Substitutions in a minibinder against 4a-hydroxytetrahydrobiopterin dehydratase

The target was 4a-hydroxytetrahydrobiopterin dehydratase from Pseudomonadota, possibly a single domain of it: MTRPIKSSNINGKRLTGVELSDGLARCHAWNYDAIRGGTISRVFEFSNFRVAFAFMTQVAFAADKRAHHPEWSNTYARVEVTLTTHDVGGLSIADIEFALSIDKIFEVFIPTVRR

The starting design was a 76-residue minibinder: SLATLAGFSYNNPDDVLMMAEINMEEYREIAEAYGIDPDGDDAGSEEHADARELLADMREMIAMLLELHEELVAAQ

This is the structural model for those sequences.
Amino acid sequence: MTRPIKSSNINGKRLTGVELSDGLARCHAWNYDAIRGGTISRVFEFSNFRVAFAFMTQVAFAADKRAHHPEWSNTYARVEVTLTTHDVGGLSIADIEFALSIDKIFEVFIPTVRR
Amino acid sequence: SLATLAGFSYNNPDDVLMMAEINMEEYREIAEAYGIDPDGDDAGSEEHADARELLADMREMIAMLLELHEELVAAQ
């Protein structure tokens, strides 16, 4: 009988307690909802569809690199992104880190308004 | 899944070309807004590091879309 080997989970464990509250504090622009064990979501508004599409293309590219994909919708210049980790039934560190990456991408996409 | 993006299909060569063209236009507008040469490759500049990193990622992504377009056209 072979001993069980601890699996490594790149996405980590489901965040609870202090780890969850610390994670949420890092992505304060995202709204937490307890549904499905925990989700975070954010709405991104752009000046037009073209900018919103380019943003979505960058987020999709980042999602592929991370092997972690959002649930999202787009209506004209509005993009809503929801993150959760199905494998753990809630939020993991992968959701927090991806939210931070998406925020950084968005910050760059506000080019002319920031002058 | 990345089979479509905002109604654009990765299996349709005209859609893939349009995706690339939209992103190439936005790439240039972002570079201009930060005062970055869109054709430059000076990775040593410390100014606007986050924008330069995103522009580099955008270049990689645009290249992938253009390659995909060529593959789809050749498969017709």
């Amino acid at each position: 009988m072979t001993r069980p080997i601890k699996s490594s989970n790149i996405n980590g464990k489901r965040l609870t307690g202090v780890e969850l509250s610390d994670g949420l504090a890092r992505c304060h622009a995202w709204n937490y909802d307890a549904i499905r064990g925990g989700t975070i979501s954010r709405v991104f508004e752009f000046s037009n569809f073209r900018v919103a599409f380019a943003f979505m293309t960058q987020v999709a590219f980042a999602a592929d690199k991370r092997a972690h994909h959002p649930e999202w919708s787009n209506t004209y210049a509005r993009v809503e992104v929801t993150l959760t980790t199905h494998d753990v039934g809630g939020l993991s560190i992968a959701d927090i880190e991806f939210a931070l990456s998406i925020d950084k991408i968005f910050e760059v996409f506000i080019p002319t308004v920031r002058r | 899944s990345l089979a479509t993006l905002a109604g654009f299909s990765y299996n349709n060569p005209d859609d893939v070309l349009m995706m690339a063209e939209i992103n190439m236009e936005e790439y240039r507008e972002i570079a201009e807004a930060y005062g970055i040469d869109p054709d430059g490759d000076d990775a040593g500049s410390e100014e606007h590091a986050d924008a330069r990193e995103l522009l580099a990622d955008m270049r990689e992504m645009i290249a992938m879309l253009l390659e995909l377009h060529e593959e789809l056209v050749a498969a017709q």

The site was mostly helical. The binder's N-terminal loop lay over a hydrophobic patch formed by target Phe49, Phe53, Met56 and Trp72. Its first and second helices covered the target's surface from Arg50 to Lys65 and from Lys104 to Pro111. All structures and changes in binding described here were predicted, not measured. Each step was made on the incumbent, the best design so far, and compared with it.

Step 1 changed binder Leu5 to Asp. This loop leucine had rested against target Phe53, Met56, Thr57 and Trp72. The variant was a far poorer predicted binder. The aspartate only grazed target Asn74, and binder Ala6 lost its contacts too, probably because a charge is costly to bury in a hydrophobic patch.

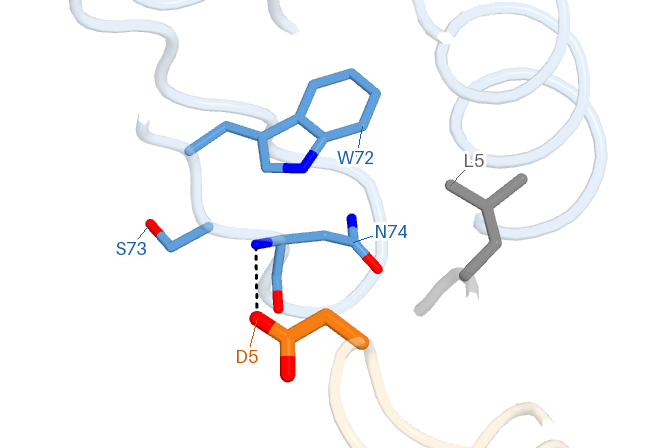
Leu5 to Asp, with the old binder laid onto the new pose, the old side chain gray, the new one orange, and target Trp72, Ser73 and Asn74 blue. In every panel, a dashed line is a polar contact in that particular model; the discussion ignores those that don't recur across predictions.

Step 2 changed binder Glu26 to Leu in the first helix, where the glutamate touched target Val51 and Ala54. This gave a much poorer predicted binder. Leucine kept those neighbours and added target Phe109, so the contacts did not explain the loss.

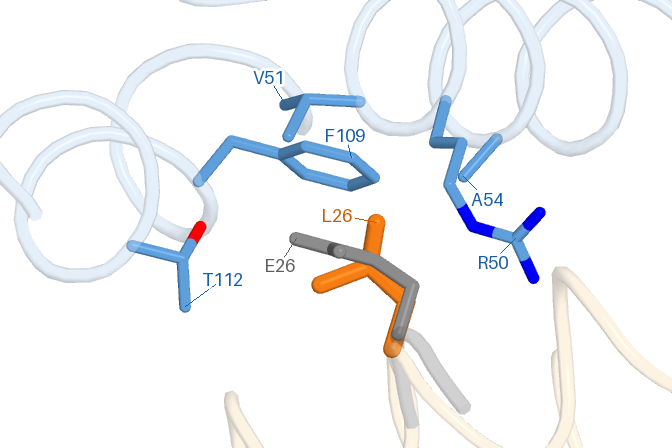
Glu26 to Leu, with target Arg50, Val51, Ala54, Phe109 and Thr112.

Step 3 took binder Leu5 to Val, at the loop's contact with target Phe53, Met56, Thr57 and Trp72. The result was a far poorer predicted binder. Valine reached only target Met56, suggesting that a shorter side chain, even a hydrophobic one, could not span the patch.

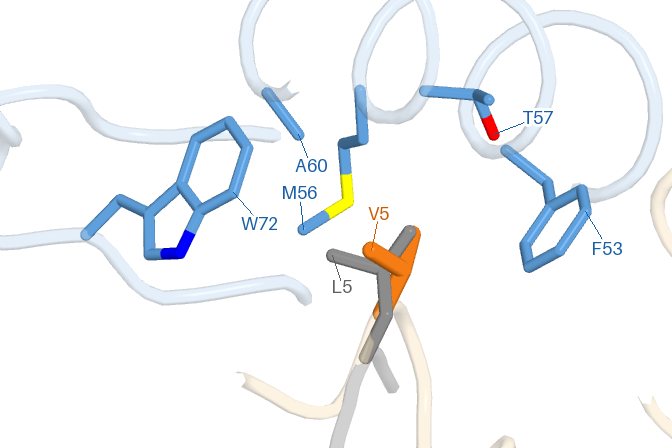
Leu5 to Val, with target Phe53, Met56, Thr57, Ala60 and Trp72.

Step 4 changed binder Leu54 to Met in the second helix, facing target Gln58, Ile105, Val108 and Phe109. It produced a poorer predicted binder. The partners were unchanged and offered no explanation, though the more flexible methionine may have cost more to hold in place.

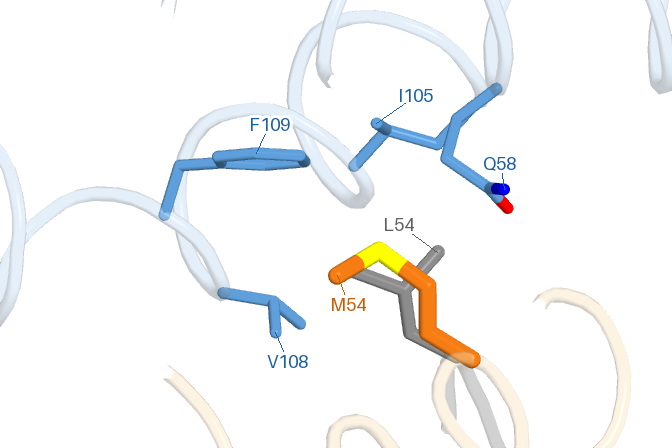
Leu54 to Met, with target Gln58, Ile105, Val108 and Phe109.

In step 5, binder Ile22 to Lys replaced a first-helix residue lying against target Arg50 and Phe53. The design was a far poorer predicted binder and could not be placed reliably on the target. A positive charge beside the arginine, together with lost cover for the aromatic ring, was a plausible cause.

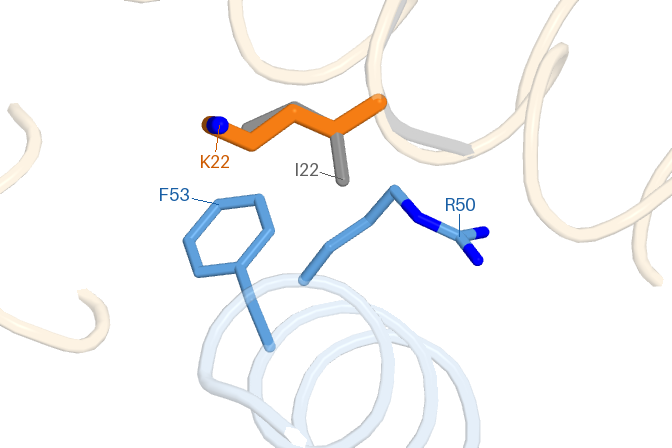
Ile22 to Lys, with target Arg50 and Phe53.

Step 6 changed binder Phe8 to Val, removing a loop ring that leaned on target Phe53. A much poorer predicted binder resulted. Valine made no lasting contact with the target, presumably for lack of the ring's reach and surface.

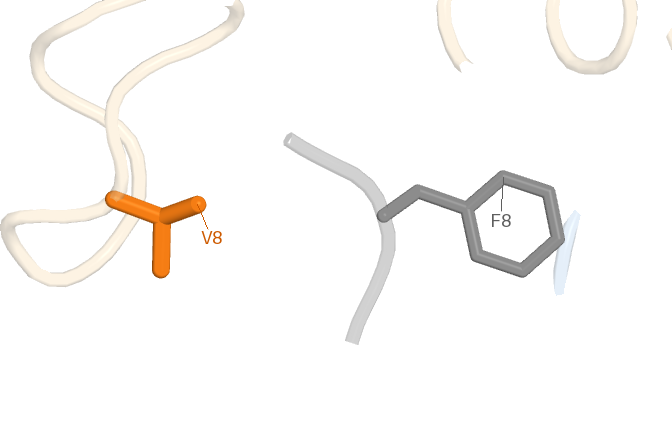
Phe8 to Val, with the old binder laid onto the new pose and no target residue near enough to draw.

Step 7 changed binder Glu29 to Lys, at a first-helix position with no consistent target partner. The variant was about as good a predicted binder as the incumbent and was not kept. Lysine merely brushed target Thr112, consistent with a peripheral position that tolerated either charge.

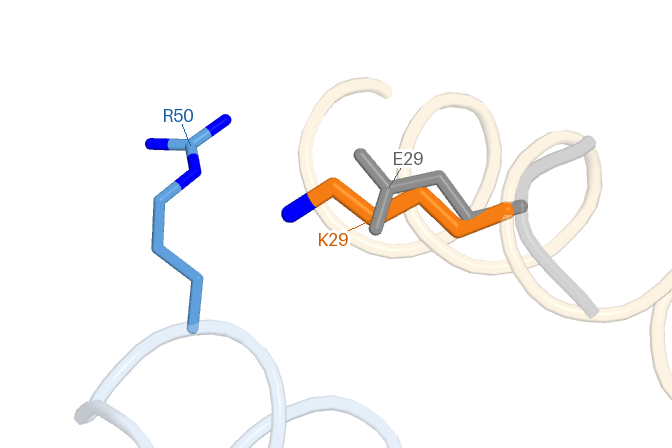
Glu29 to Lys, with target Arg50.

Step 8 took binder Met61 to Leu in the second helix, where methionine met target Thr57 and Phe61. This was a poorer predicted binder. Leucine kept the threonine but lost the ring, which binder Asp57 now touched, and binder Glu60 lost its salt bridge to target Lys65. The branched side chain may have fitted less well beside the ring.

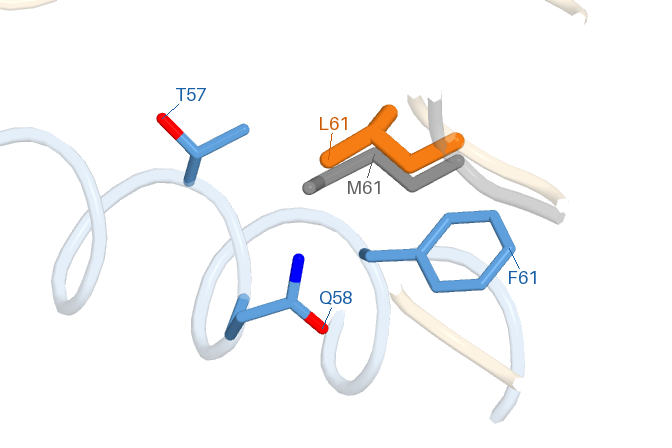
Met61 to Leu, with target Thr57, Gln58 and Phe61.

Step 9 changed binder Leu5 to Phe, where the leucine sat among target Phe53, Met56, Thr57 and Trp72. The substitution made a poorer predicted binder. The ring kept those contacts and added target Ala60, while binder Glu29 paired with target Arg115 and binder Asp57 met target Phe61. Binder Ala6, however, lost target Phe49, so the extra bulk may have unseated part of the loop.

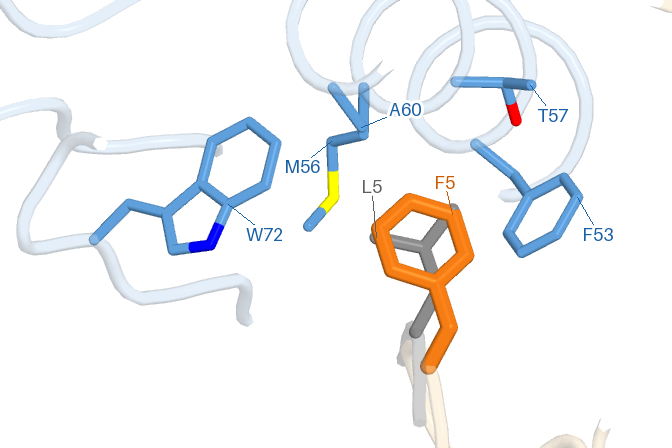
Leu5 to Phe, with target Phe53, Met56, Thr57, Ala60 and Trp72.

Step 10 changed binder Glu26 to Ile, replacing the glutamate beside target Val51 and Ala54. The design was a better predicted binder and became the incumbent. Isoleucine kept these partners and added target Arg50 and Phe109, although binder Asp50 lost its salt bridge to target Lys104. Since leucine had fared badly here, isoleucine's shape, branched close to the backbone, was a likelier reason than hydrophobicity alone.

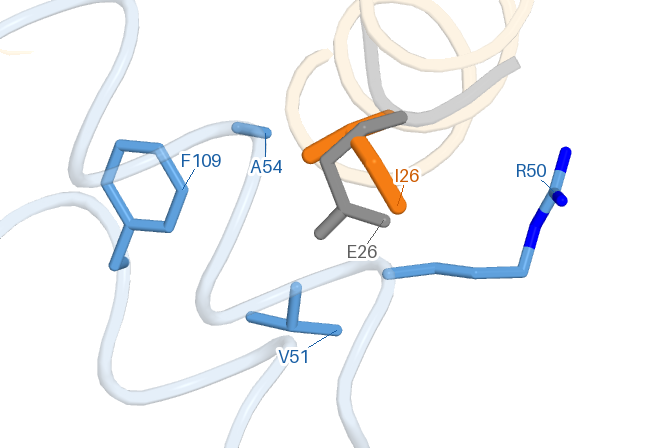
Glu26 to Ile, with target Arg50, Val51, Ala54 and Phe109.

Step 11 combined binder Ile26 to Met and Ile30 to Val in the first helix. The former had touched target Arg50, Val51, Ala54 and Phe109, and the latter Phe109. Together they gave a poorer predicted binder. Methionine traded target Arg50 for Thr112, while valine left Phe109 and only skimmed target Val108 and Thr112. Either substitution could have loosened the fit.

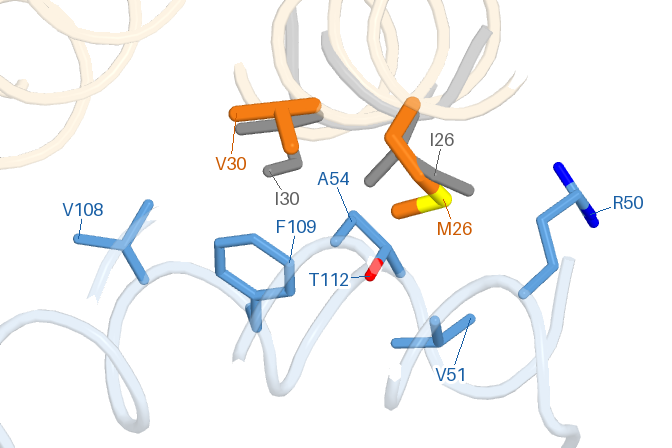
Ile26 to Met and Ile30 to Val, with target Arg50, Val51, Ala54, Val108, Phe109 and Thr112.

Step 12 paired binder Glu25 to Arg with Ala51 to Gly. The glutamate had formed a salt bridge with target Arg50, and the alanine had lightly touched target Val108. The pair made a far poorer predicted binder, with no trustworthy placement on the target. Arginine may have repelled target Arg50, and glycine may have destabilised the second helix, but the effects could not be separated.

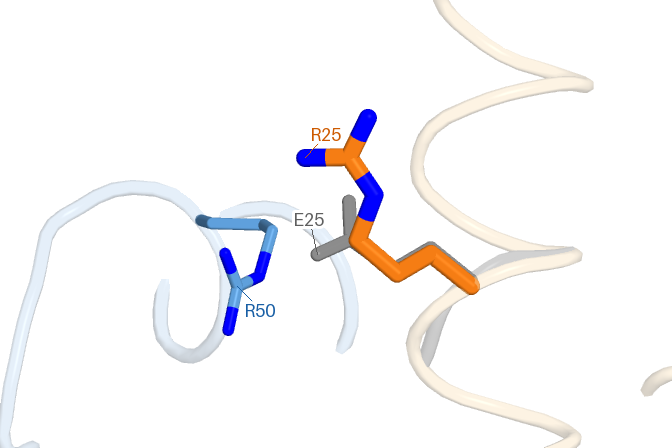
Glu25 to Arg, with target Arg50.

Step 13 changed binder Leu2 to Val and Leu5 to Arg in the loop. In the incumbent, Leu2 touched target Ala60, and Leu5 covered target Phe53, Met56, Thr57 and Trp72. The outcome was a much poorer predicted binder. Neither new residue stayed in contact with the target. A charge on the hydrophobic patch was a plausible cause, though it was not tested apart from the valine.

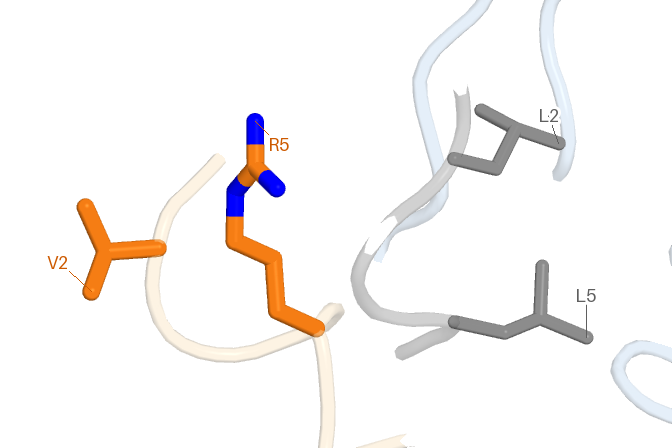
Leu5 to Arg and Leu2 to Val, with the old binder laid onto the new pose and no target residue near enough to draw.

Step 14 changed binder Met18 to Arg, at a first-helix position without a regular target contact. The design was neither a better nor a poorer predicted binder, and the incumbent stayed. Arginine also remained clear of the target. Elsewhere, binder Asp50 regained its salt bridge to target Lys104, and binder Leu2 left target Ala60.

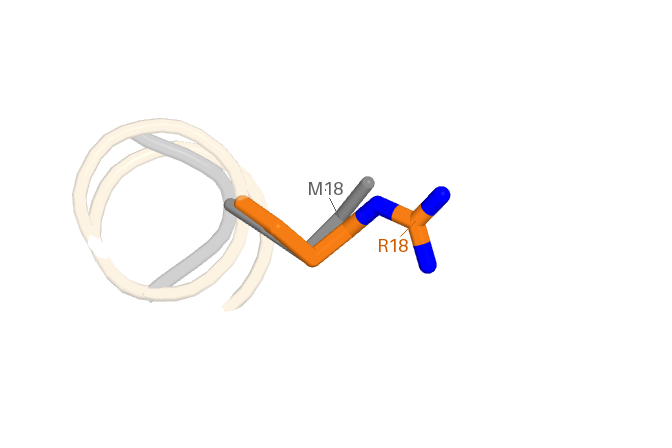
Met18 to Arg, with no target residue near enough to draw.

Step 15 combined binder Met18 to Arg with Met64 to Glu. Met18 had no target partner, while Met64, in the second helix, lay against target Phe61. This yielded a better predicted binder, and both substitutions were carried forward. Glu64 still touched the ring, the shifts seen in step 14 recurred, and binder Glu53 gained a salt bridge to target Lys104. As Arg18 alone had been neutral, the gain pointed to Glu64, alone or together with it. Glutamate's methylene groups may have covered the ring while its charge suited the lysine-bearing surface nearby.

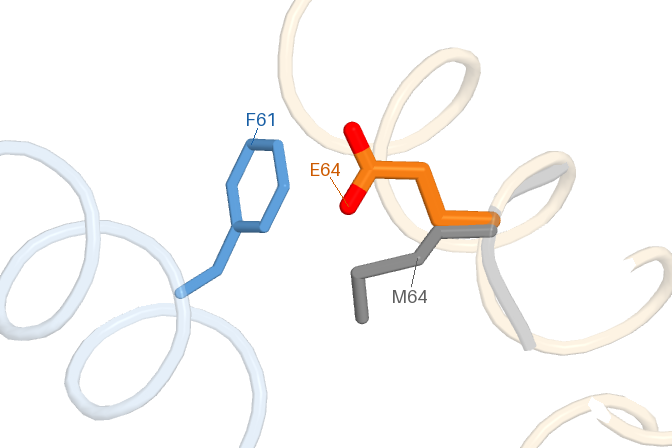
Met64 to Glu, with target Phe61.

Step 16 changed binder Leu5 to Tyr and Leu65 to His. Leu5 had filled the patch around target Phe53, and Leu65, in the second helix, had just reached target Thr57. The variant was a far poorer predicted binder. Tyrosine only grazed target Met56 and Trp72, and histidine found no lasting partner. Binder Asp57 gained target Phe61 and Lys65, but binder Glu53 lost target Lys104 and binder Glu64 lost target Phe61. Tyrosine's bulk and hydroxyl may have suited the patch badly, though histidine could have contributed.

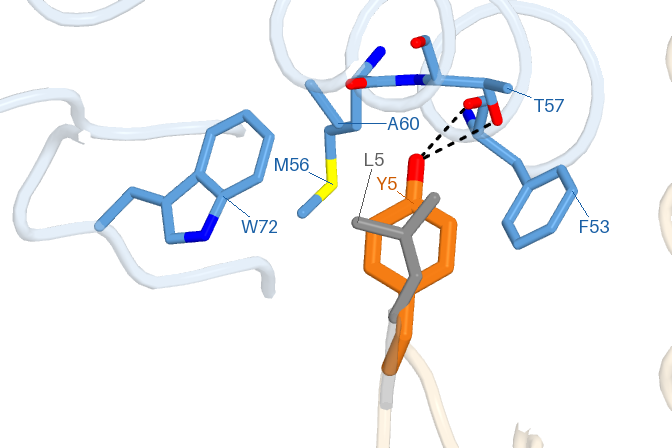
Leu5 to Tyr, with target Phe53, Met56, Thr57, Ala60 and Trp72.

Step 17 took binder Ala6 to Val, where the loop alanine nestled against target Phe49 and Phe53. It gave a much poorer predicted binder. Valine held neither contact, suggesting there was little room for more than a methyl group.

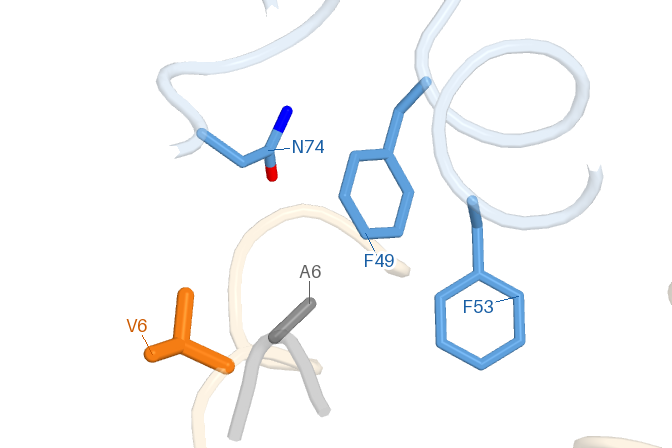
Ala6 to Val, with target Phe49, Phe53 and Asn74.

Step 18 changed binder Met61 to Asn, replacing the methionine against target Thr57 and Phe61. The result was a better predicted binder and became the incumbent. Asparagine stayed against the ring and formed a hydrogen bond to target Gln58. Binder Leu65 also came onto target Phe61, as binder Glu60 left it. Adding a polar partner while keeping the ring, which leucine had lost, probably accounted for the gain.

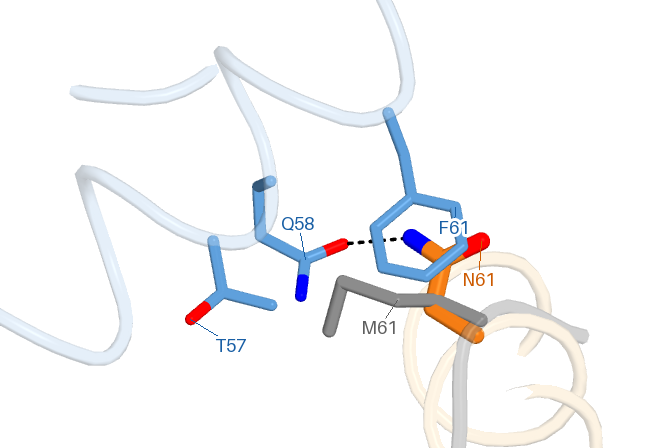
Met61 to Asn, with target Thr57, Gln58 and Phe61.

The best design overall carried Met18 to Arg, Glu26 to Ile, Met61 to Asn and Met64 to Glu. It was a far better predicted binder than the start, with a confidently modelled interface.

Its sequence was: SLATLAGFSYNNPDDVLRMAEINMEIYREIAEAYGIDPDGDDAGSEEHADARELLADMRENIAELLELHEELVAAQ

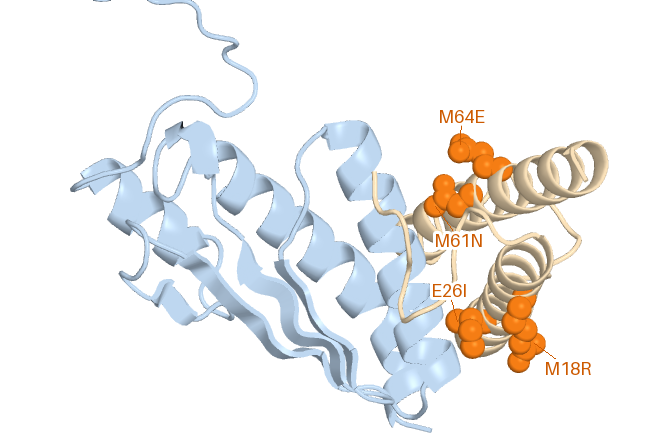
The whole final complex, with the target pale blue, the binder pale orange and the side chains that differ from the start as orange spheres.

The predictions favored a closely fitted hydrophobic loop on the patch around target Phe53, with leucine at binder position 5, alanine at 6 and phenylalanine at 8. In the binder's first helix, they favored isoleucine at 22 and 26. Keeping binder Glu25 beside target Arg50 and binder Ile30 against target Phe109 was supported only by paired substitutions. In the second helix, they favored leucine at 54 against target Ile105, Val108 and Phe109, asparagine at 61 to bond with target Gln58, and glutamate at 64 beside target Phe61, tested only alongside binder Arg18. They disfavored charge at binder positions 5 and 22, a smaller or larger residue at 5, more bulk at 6, less at 8, methionine at 54, and leucine at 26 or 61.